# Designing a minibinder against a Eubacteriales recombinase

The target is a resolvase/invertase-type recombinase catalytic domain-containing protein from Eubacteriales.

Target sequence: MNKYNGTYMYEGLLFIKSMMSFNNVMKQAVEDQAYAFKVGIECNDVAVDDGVSTSVDREQMRNLIEKLETGKYAVLVVEDIYDITRNPEDLMAMMDRINNLVVTIFDLGTMSARYNNHAVEC

Starting binder: LYVVRFLANAFPQKSPEETRAAFRAFLRRHRERFPGNPSIQLRVRFYEENIDYVIDKLREIFGDDLDDQ

Backbone model:
């Protein structure tokens, strides 16, 4: 079987927002990691947010940003872009902050990279 | 812990029995290398307890079987 024609994998950080048990979150993470791998993103680290807080300033989001600031990851993988925050203005601000760290946001729900200034789905 | 890469590389090169054995050995090596790291032990334990689930799910996701509509 021929391997998919990608010579190098991007290092990704998988963000999962879920209230599920550890075992079920890990099962979801395995699937998410595999789908990201198919598009050239290797997510060897997972950041989990238990969904208790919806604030963009929540501890789990601060921890996520701290990990991204290390420079270890080129891509942040999310199951749904709105897992970051549901407030559109806060989301746009956080997306800019993440992009300024030279990190691309990949949305598994759409299987596409997400950027600010795309008000209409491309 | 590079489970997805490990299995993706194993699937085209090994039989199902060889894959399971190789994955179990891979997990055992990591468990033994980091005995005092609770986070690593917890993650390895998940994979050991769900070894067939993980293999089957990843084989399904990475499969090139086009018959499933």
């Amino acid at each position: 079987m021929n391997k998919y024609n990608g010579t190098y994998m991007y290092e990704g950080l998988l963000f999962i927002k879920s209230m599920m048990s550890f075992n079920n979150v890990m099962k979801q993470a395995v699937e998410d990691q595999a789908y990201a791998f198919k598009v050239g993103i290797e997510c060897n680290d997972v950041a989990v947010d238990d969904g208790v807080s919806t604030s963009v300033d929540r501890e789990q989001m601060r921890n996520l940003i701290e990990k991204l600031e290390t420079g270890k990851y080129a891509v942040l993988v999310v199951e749904d872009i709105y897992d970051i925050t549901r407030n559109p203005e806060d989301l746009m601000a956080m997306m800019d902050r993440i992009n300024n760290l030279v990190v691309t946001i990949f949305d598994l729900g759409t299987m596409s990279a997400r950027y600010n200034n795309h008000a209409v789905e491309c | 812990l590079y489970v997805v890469r490990f299995l993706a590389n194993a699937f085209p090169q090994k039989s199902p029995e060889e894959t399971r054995a190789a994955f179990r050995a891979f997990l055992r090596r990591h468990r033994e290398r980091f005995p005092g790291n609770p986070s690593i032990q917890l993650r390895v334990r998940f994979y050991e307890e769900n070894i067939d689930y993980v293999i089957d799910k990843l084989r399904e996701i990475f499969g090139d079987d086009l018959d499933d509509q």

All structures and binding effects described here are computed, not measured.

## Round 1

Problem: Does I61M weaken or strengthen the grip of the starting binder, our first incumbent?

Solution: Neither; the predicted grip is essentially unchanged. In binder helix 3, methionine, like isoleucine, rests against target E31, A34 and Y35 and keeps a backbone hydrogen bond to K38. Contacts shift elsewhere, but either hydrophobic side chain appears to fit. A tie leaves the incumbent in place.

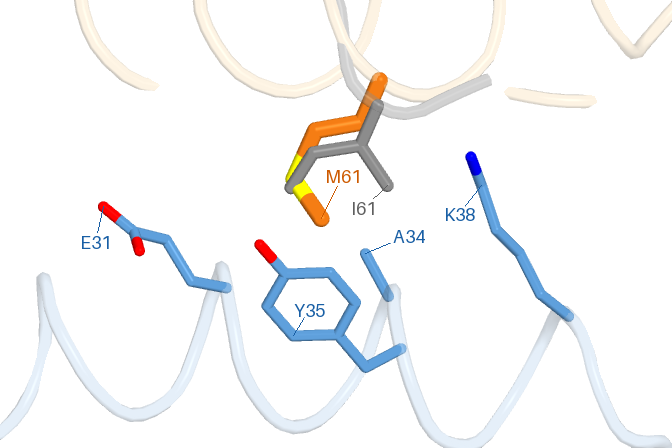
I61M, with the old side chain gray, the new one orange, and target E31, A34, Y35 and K38 blue. Dashes in these pictures mark polar contacts in a single prediction; the description keeps to bonds found in a majority of the models.

## Round 2

Problem: Does Y53Q make the binder less effective?

Solution: No; it is predicted to be about equally effective. The helix 3 tyrosine lies against target K27 and hydrogen-bonds to E31, whereas glutamine only grazes K27. That bond may be dispensable, although new contacts from binder R5 and N9 to target Y4 could mask a loss.

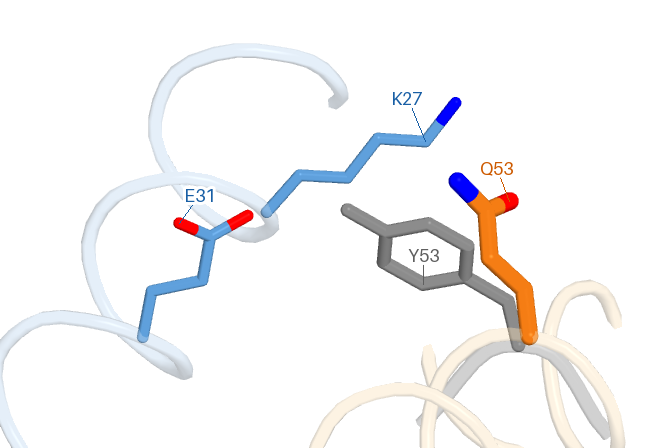
Y53Q beside target K27 and E31.

## Round 3

Problem: Would one expect a variant with N50Y, K57R and I61R to bind less well than the incumbent?

Solution: Yes, weaker binding is expected, so the changes are dropped. Both helix 3 arginines form salt bridges with target E31, and R61 also hydrogen-bonds to target Y35. However, binder Y53 loses its bond to E31, and Y50 trades a hydrogen bond to target N23 for packing against N23 and K27. The arginines may crowd around a single acid, but no change can be blamed individually.

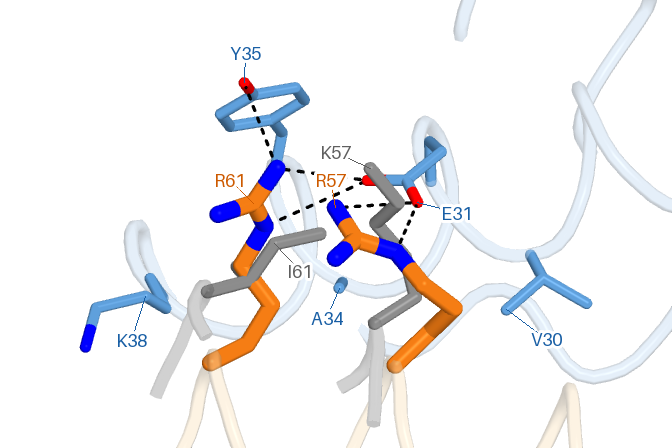
I61R and K57R with target E31, A34, Y35 and K38.

## Round 4

Problem: Does L42F loosen or tighten the binder's hold?

Solution: Neither; the modelled hold is much the same. Leucine in helix 3 sits against target F22, which the new phenylalanine hardly reaches. Placing one aromatic ring near another does not ensure that they stack.

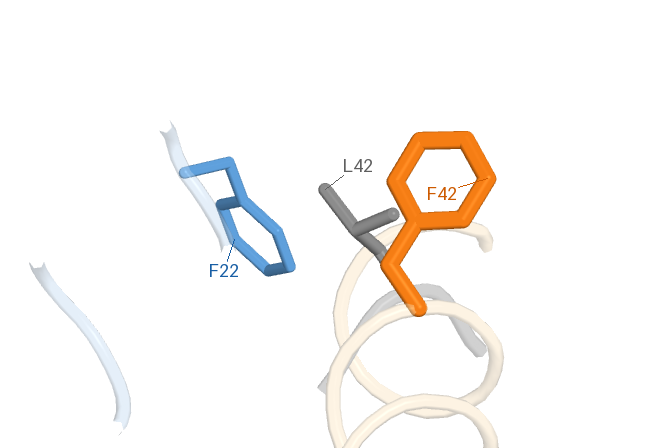
L42F next to target F22.

## Round 5

Problem: Does D64N render the binder less effective?

Solution: No; computed binding is comparable. Neither aspartate nor asparagine at this helix 3 position makes lasting contact with the target, which probably explains why removing the charge matters so little.

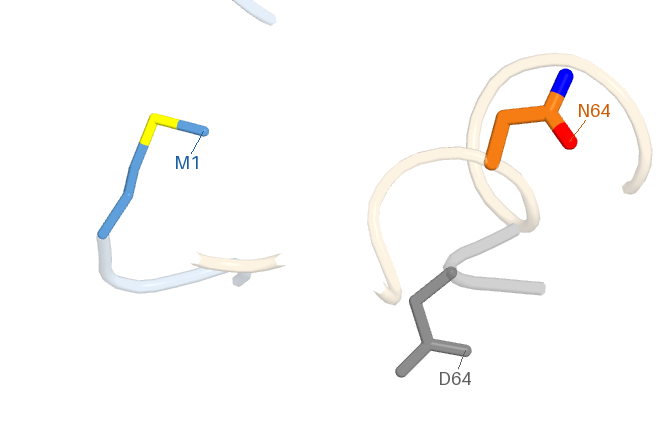
D64N shown with target M1.

## Round 6

Problem: Would one anticipate poorer binding from F62M?

Solution: No, similar binding is anticipated. The helix 3 phenylalanine covers target A34, F37 and K38, and methionine retains A34 and F37. A flexible hydrophobic chain seems an adequate substitute for the ring.

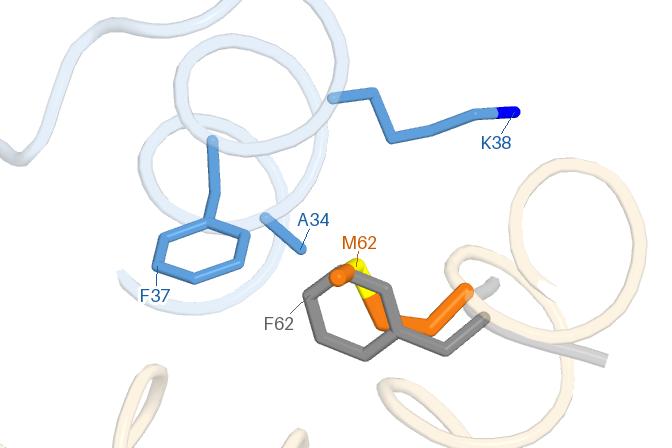
F62M with target A34, F37 and K38.

## Round 7

Problem: Does V4I weaken or strengthen the grip?

Solution: Neither, according to the prediction. Valine and isoleucine in binder helix 1 both nestle against target Q33 and F37, so the extra carbon finds no new partner.

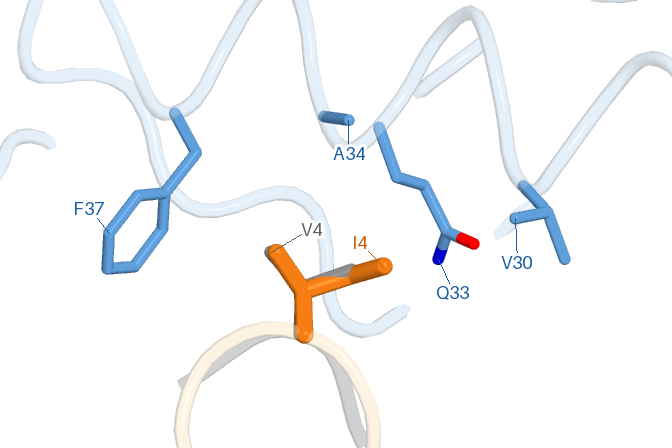
V4I among target V30, Q33, A34 and F37.

## Round 8

Problem: Do Y2L, F46I and Y47L together make the binder less effective?

Solution: No; predicted binding is about equal. In helix 3, I46 keeps target N23 and M26 and exchanges K27 for F22, while L47 leaves target M26 and only brushes V30. In the binder's opening loop, L2 skims target E42 and N44, where tyrosine leans on N44. Binder N50 also trades its hydrogen bond to target N23 for contact with K27. The contacts do not explain why these losses cost so little.

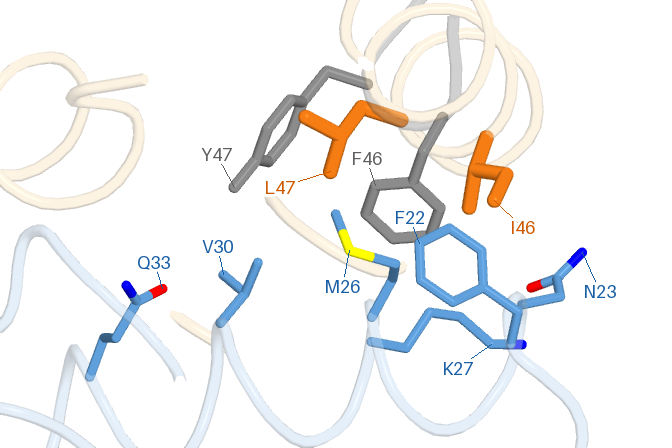
F46I and Y47L with target F22, N23, M26, K27 and V30.

## Round 9

Problem: Would one expect F46N to bind less well than the incumbent?

Solution: Yes, weaker binding is expected, and F46 stays. Phenylalanine spans target N23, M26 and K27, whereas asparagine meets F22 and M26. A small polar amide probably suits these greasy neighbours poorly. Since isoleucine is tolerated within round 8's combination, hydrophobicity may matter more here than a ring.

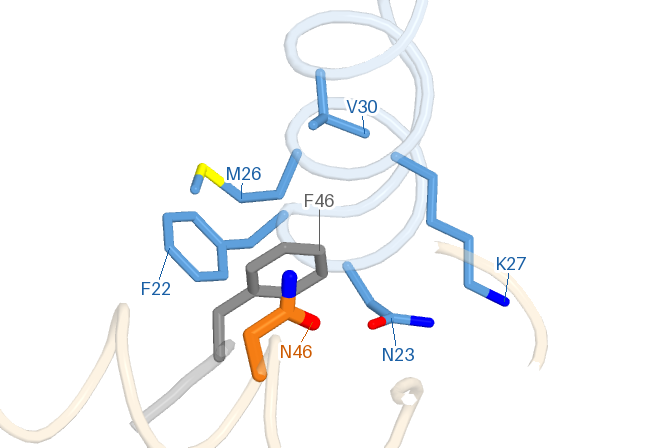
F46N near target F22, N23, M26 and K27.

## Round 10

Problem: Do R5I, L58M and F62V loosen or tighten the hold?

Solution: Neither; the computed hold is essentially unchanged. In helix 1, I5 gives up arginine's salt bridge to target E42 but contacts N2, Y4, F37 and E42, with a backbone hydrogen bond to the last. In helix 3, M58 reaches target A34 as well as V30, while V62 lets go of target K38. The binder's opening loop gains hydrogen bonds to target N44 and E11, so gains may offset losses.

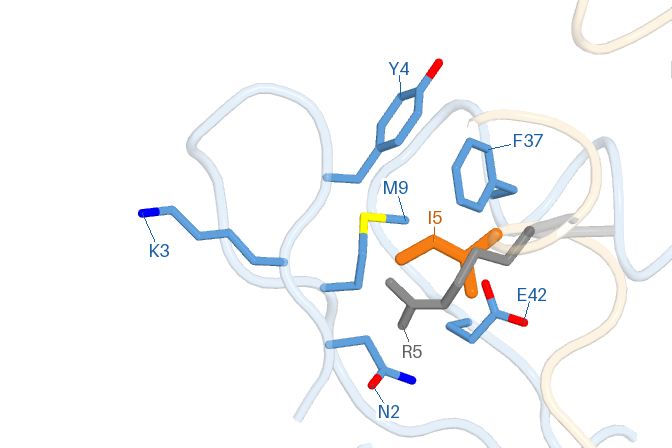
R5I with target N2, Y4, F37 and E42.

## Round 11

Problem: Do R5A, F46L and Y47L render the binder less effective?

Solution: Yes, it is predicted to be less effective, and the incumbent stands. Binder A5 touches only target F37, forfeiting the salt bridge to E42. Binder L46 meets target F22, N23 and M26, and L47 scarcely reaches target V30, much as in round 8. Suspicion therefore falls on R5A, since alanine offers little of the replacement packing that isoleucine supplies, but that change is not isolated.

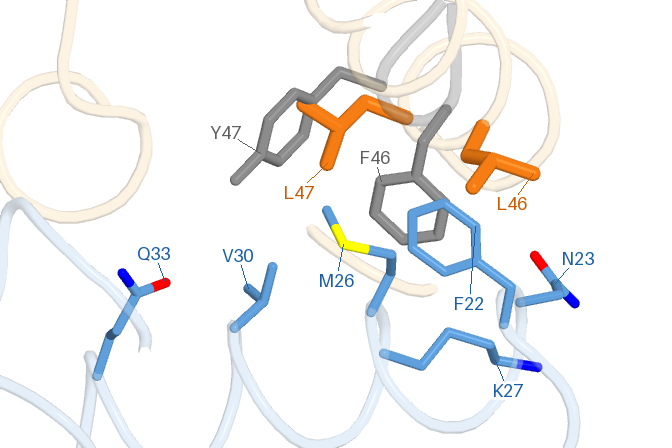
F46L and Y47L beside target F22, N23, M26 and V30.

## Round 12

Problem: Would one anticipate poorer binding from Y53W?

Solution: No; better binding is predicted, and this variant becomes the incumbent. Tryptophan gives up the hydrogen bond to target E31, stays against K27 and extends to V30, which binder F46 now touches too. The larger ring plausibly buries more nonpolar surface on the target helix. Glutamine loses the same bond without benefit, which points to the added packing as the source of the gain.

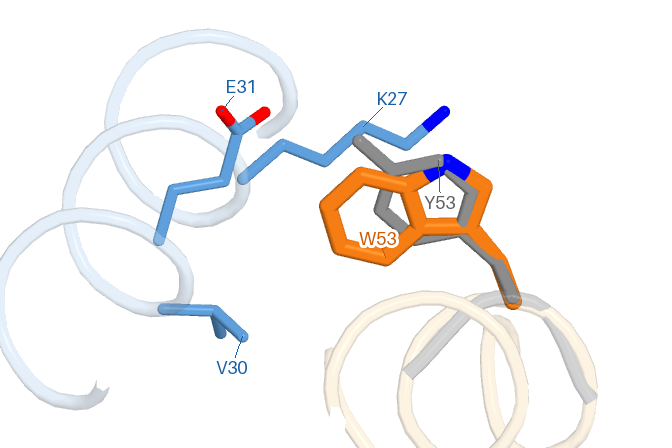
Y53W with target K27, V30 and E31.

## Round 13

Problem: Do Y2S, A8F and N9D weaken or strengthen the grip of the W53 incumbent?

Solution: They strengthen the predicted grip, and all three are carried forward. In helix 1, F8 contacts both target Y4 and F37, where alanine reaches only F37. Binder D9 presses against target Y4 and hydrogen-bonds to it, replacing asparagine's glancing touch. In the loop, S2 hydrogen-bonds to target N44 instead of leaning on it. An aromatic neighbour and a hydrogen-bond acceptor should both suit the target's tyrosine, though the credit cannot be divided among the changes.

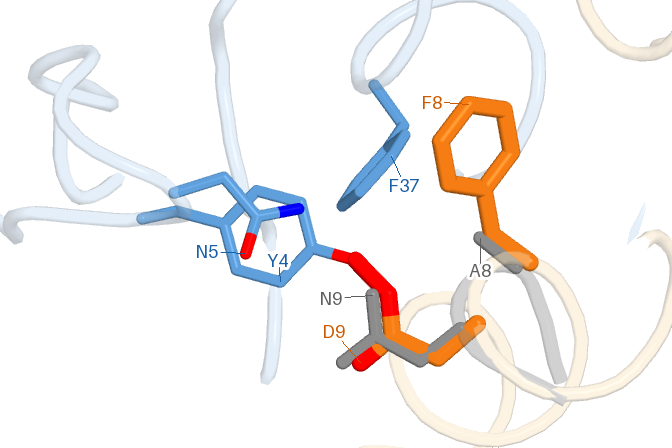
A8F and N9D with target Y4, N5 and F37.

## Round 14

Problem: Do S2K, R43Y and N50D make the binder less effective?

Solution: Yes, predicted binding is far weaker, so none is kept. Binder K2 still touches target N44 but loses the hydrogen bond. Likewise, D50 loses the bond to target N23 and makes only faint contact. In helix 3, Y43 adds target F22 to arginine's contact with M26, while binder Y47 slips off target V30. Broken hydrogen bonds and poorly paired new charges may together explain the drop.

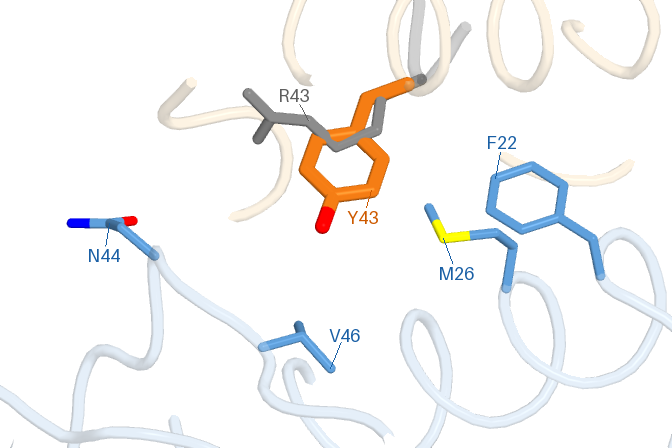
R43Y among target F22, M26, N44 and V46.

## Round 15

Problem: Would one expect F46W to bind less well than the incumbent?

Solution: No, comparable binding is expected. Tryptophan keeps target M26 and K27, adds F22 and V30, and hydrogen-bonds to N23. The richer contacts bring no clear advantage, perhaps because phenylalanine already covers this patch adequately.

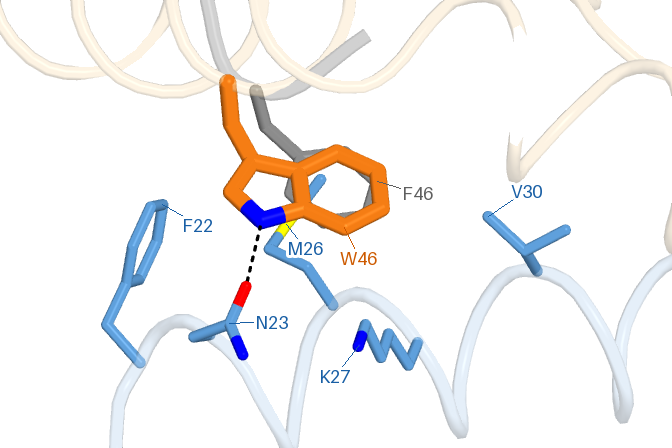
F46W with target F22, N23, M26, K27 and V30.

## Round 16

Problem: Do L42R, F46W and F62L loosen or tighten the hold?

Solution: Neither; the modelled hold stays about level. Binder R42 rests on target F22 as leucine does, possibly through its hydrocarbon stem. Binder W46 repeats its contacts from round 15, and L62 keeps only target A34. Since F46W alone is neutral, the other two changes appear to have little net effect.

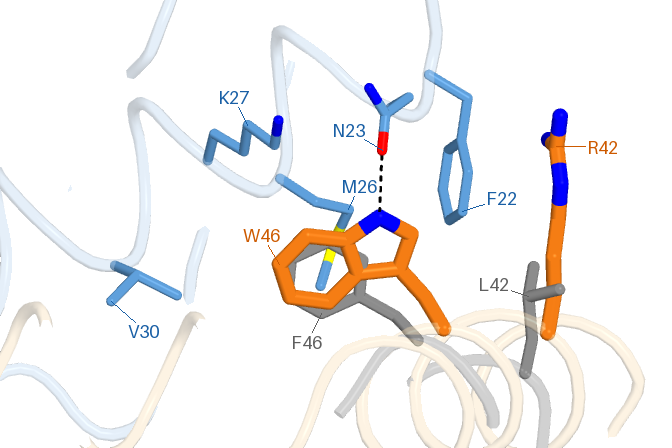
F46W and L42R near target F22, N23, M26 and K27.

## Round 17

Problem: Does F62L alone render the binder less effective?

Solution: No; it is predicted to bind about as well, and the incumbent remains. Leucine retains target A34 but loses F37 and K38, while binder V4 picks up target A34. As with methionine, the result suggests that the ring's extra reach is dispensable.

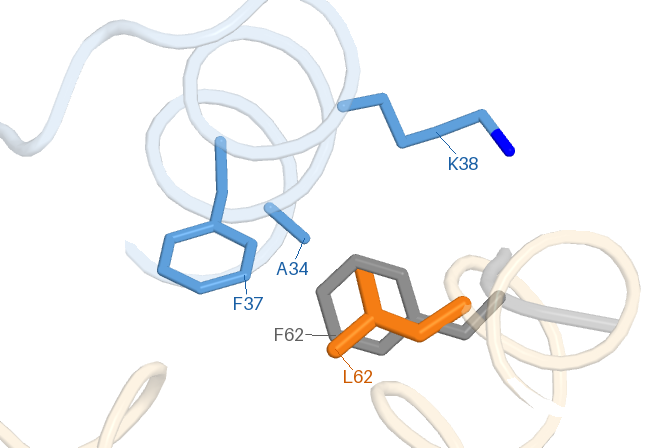
F62L beside target A34, F37 and K38.

## The final design

The best design is the round 13 incumbent, carrying Y2S, A8F, N9D and Y53W. It is predicted to bind far better than the starting binder, and its interface is modelled with confidence.

Final sequence: LSVVRFLFDAFPQKSPEETRAAFRAFLRRHRERFPGNPSIQLRVRFYEENIDWVIDKLREIFGDDLDDQ

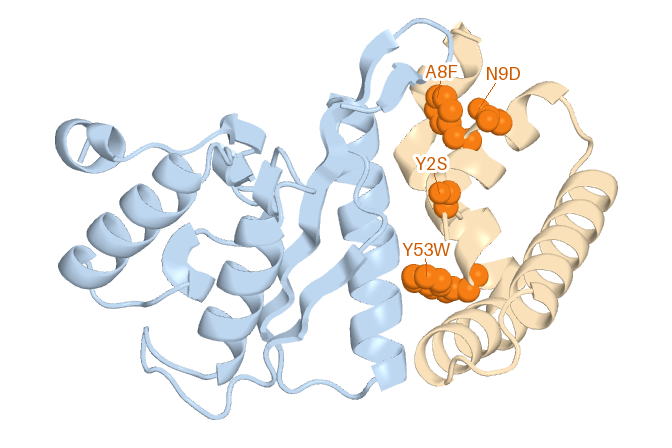
The whole final complex, with the target pale blue, the binder pale orange, and side chains that differ from the start as orange spheres.

## What this target wants

Along binder helix 3, the predictions favor hydrophobic coverage of the target helix running from F22 to K38. The clearest single gain is tryptophan at binder position 53, over target K27 and V30. Position 46 suits a sizeable hydrophobic side chain against target M26. Binder Y47, L58 and I61 complete this face, while positions 42 and 62 tolerate several substitutes.

At the binder's other end, the predictions favor S2, F8 and D9 as a set: a small polar residue bonding to target N44, an aromatic ring against target Y4 and F37, and a hydrogen-bond acceptor for Y4. Position 5 appears to need either arginine's salt bridge to target E42 or enough bulk to pack in its place.

The predictions disfavor a small polar residue at position 46. With less certainty, because these changes come in groups, they also discourage alanine at 5, paired arginines at 57 and 61, and exchanging the hydrogen bonds of binder S2 and N50 for poorly partnered charges.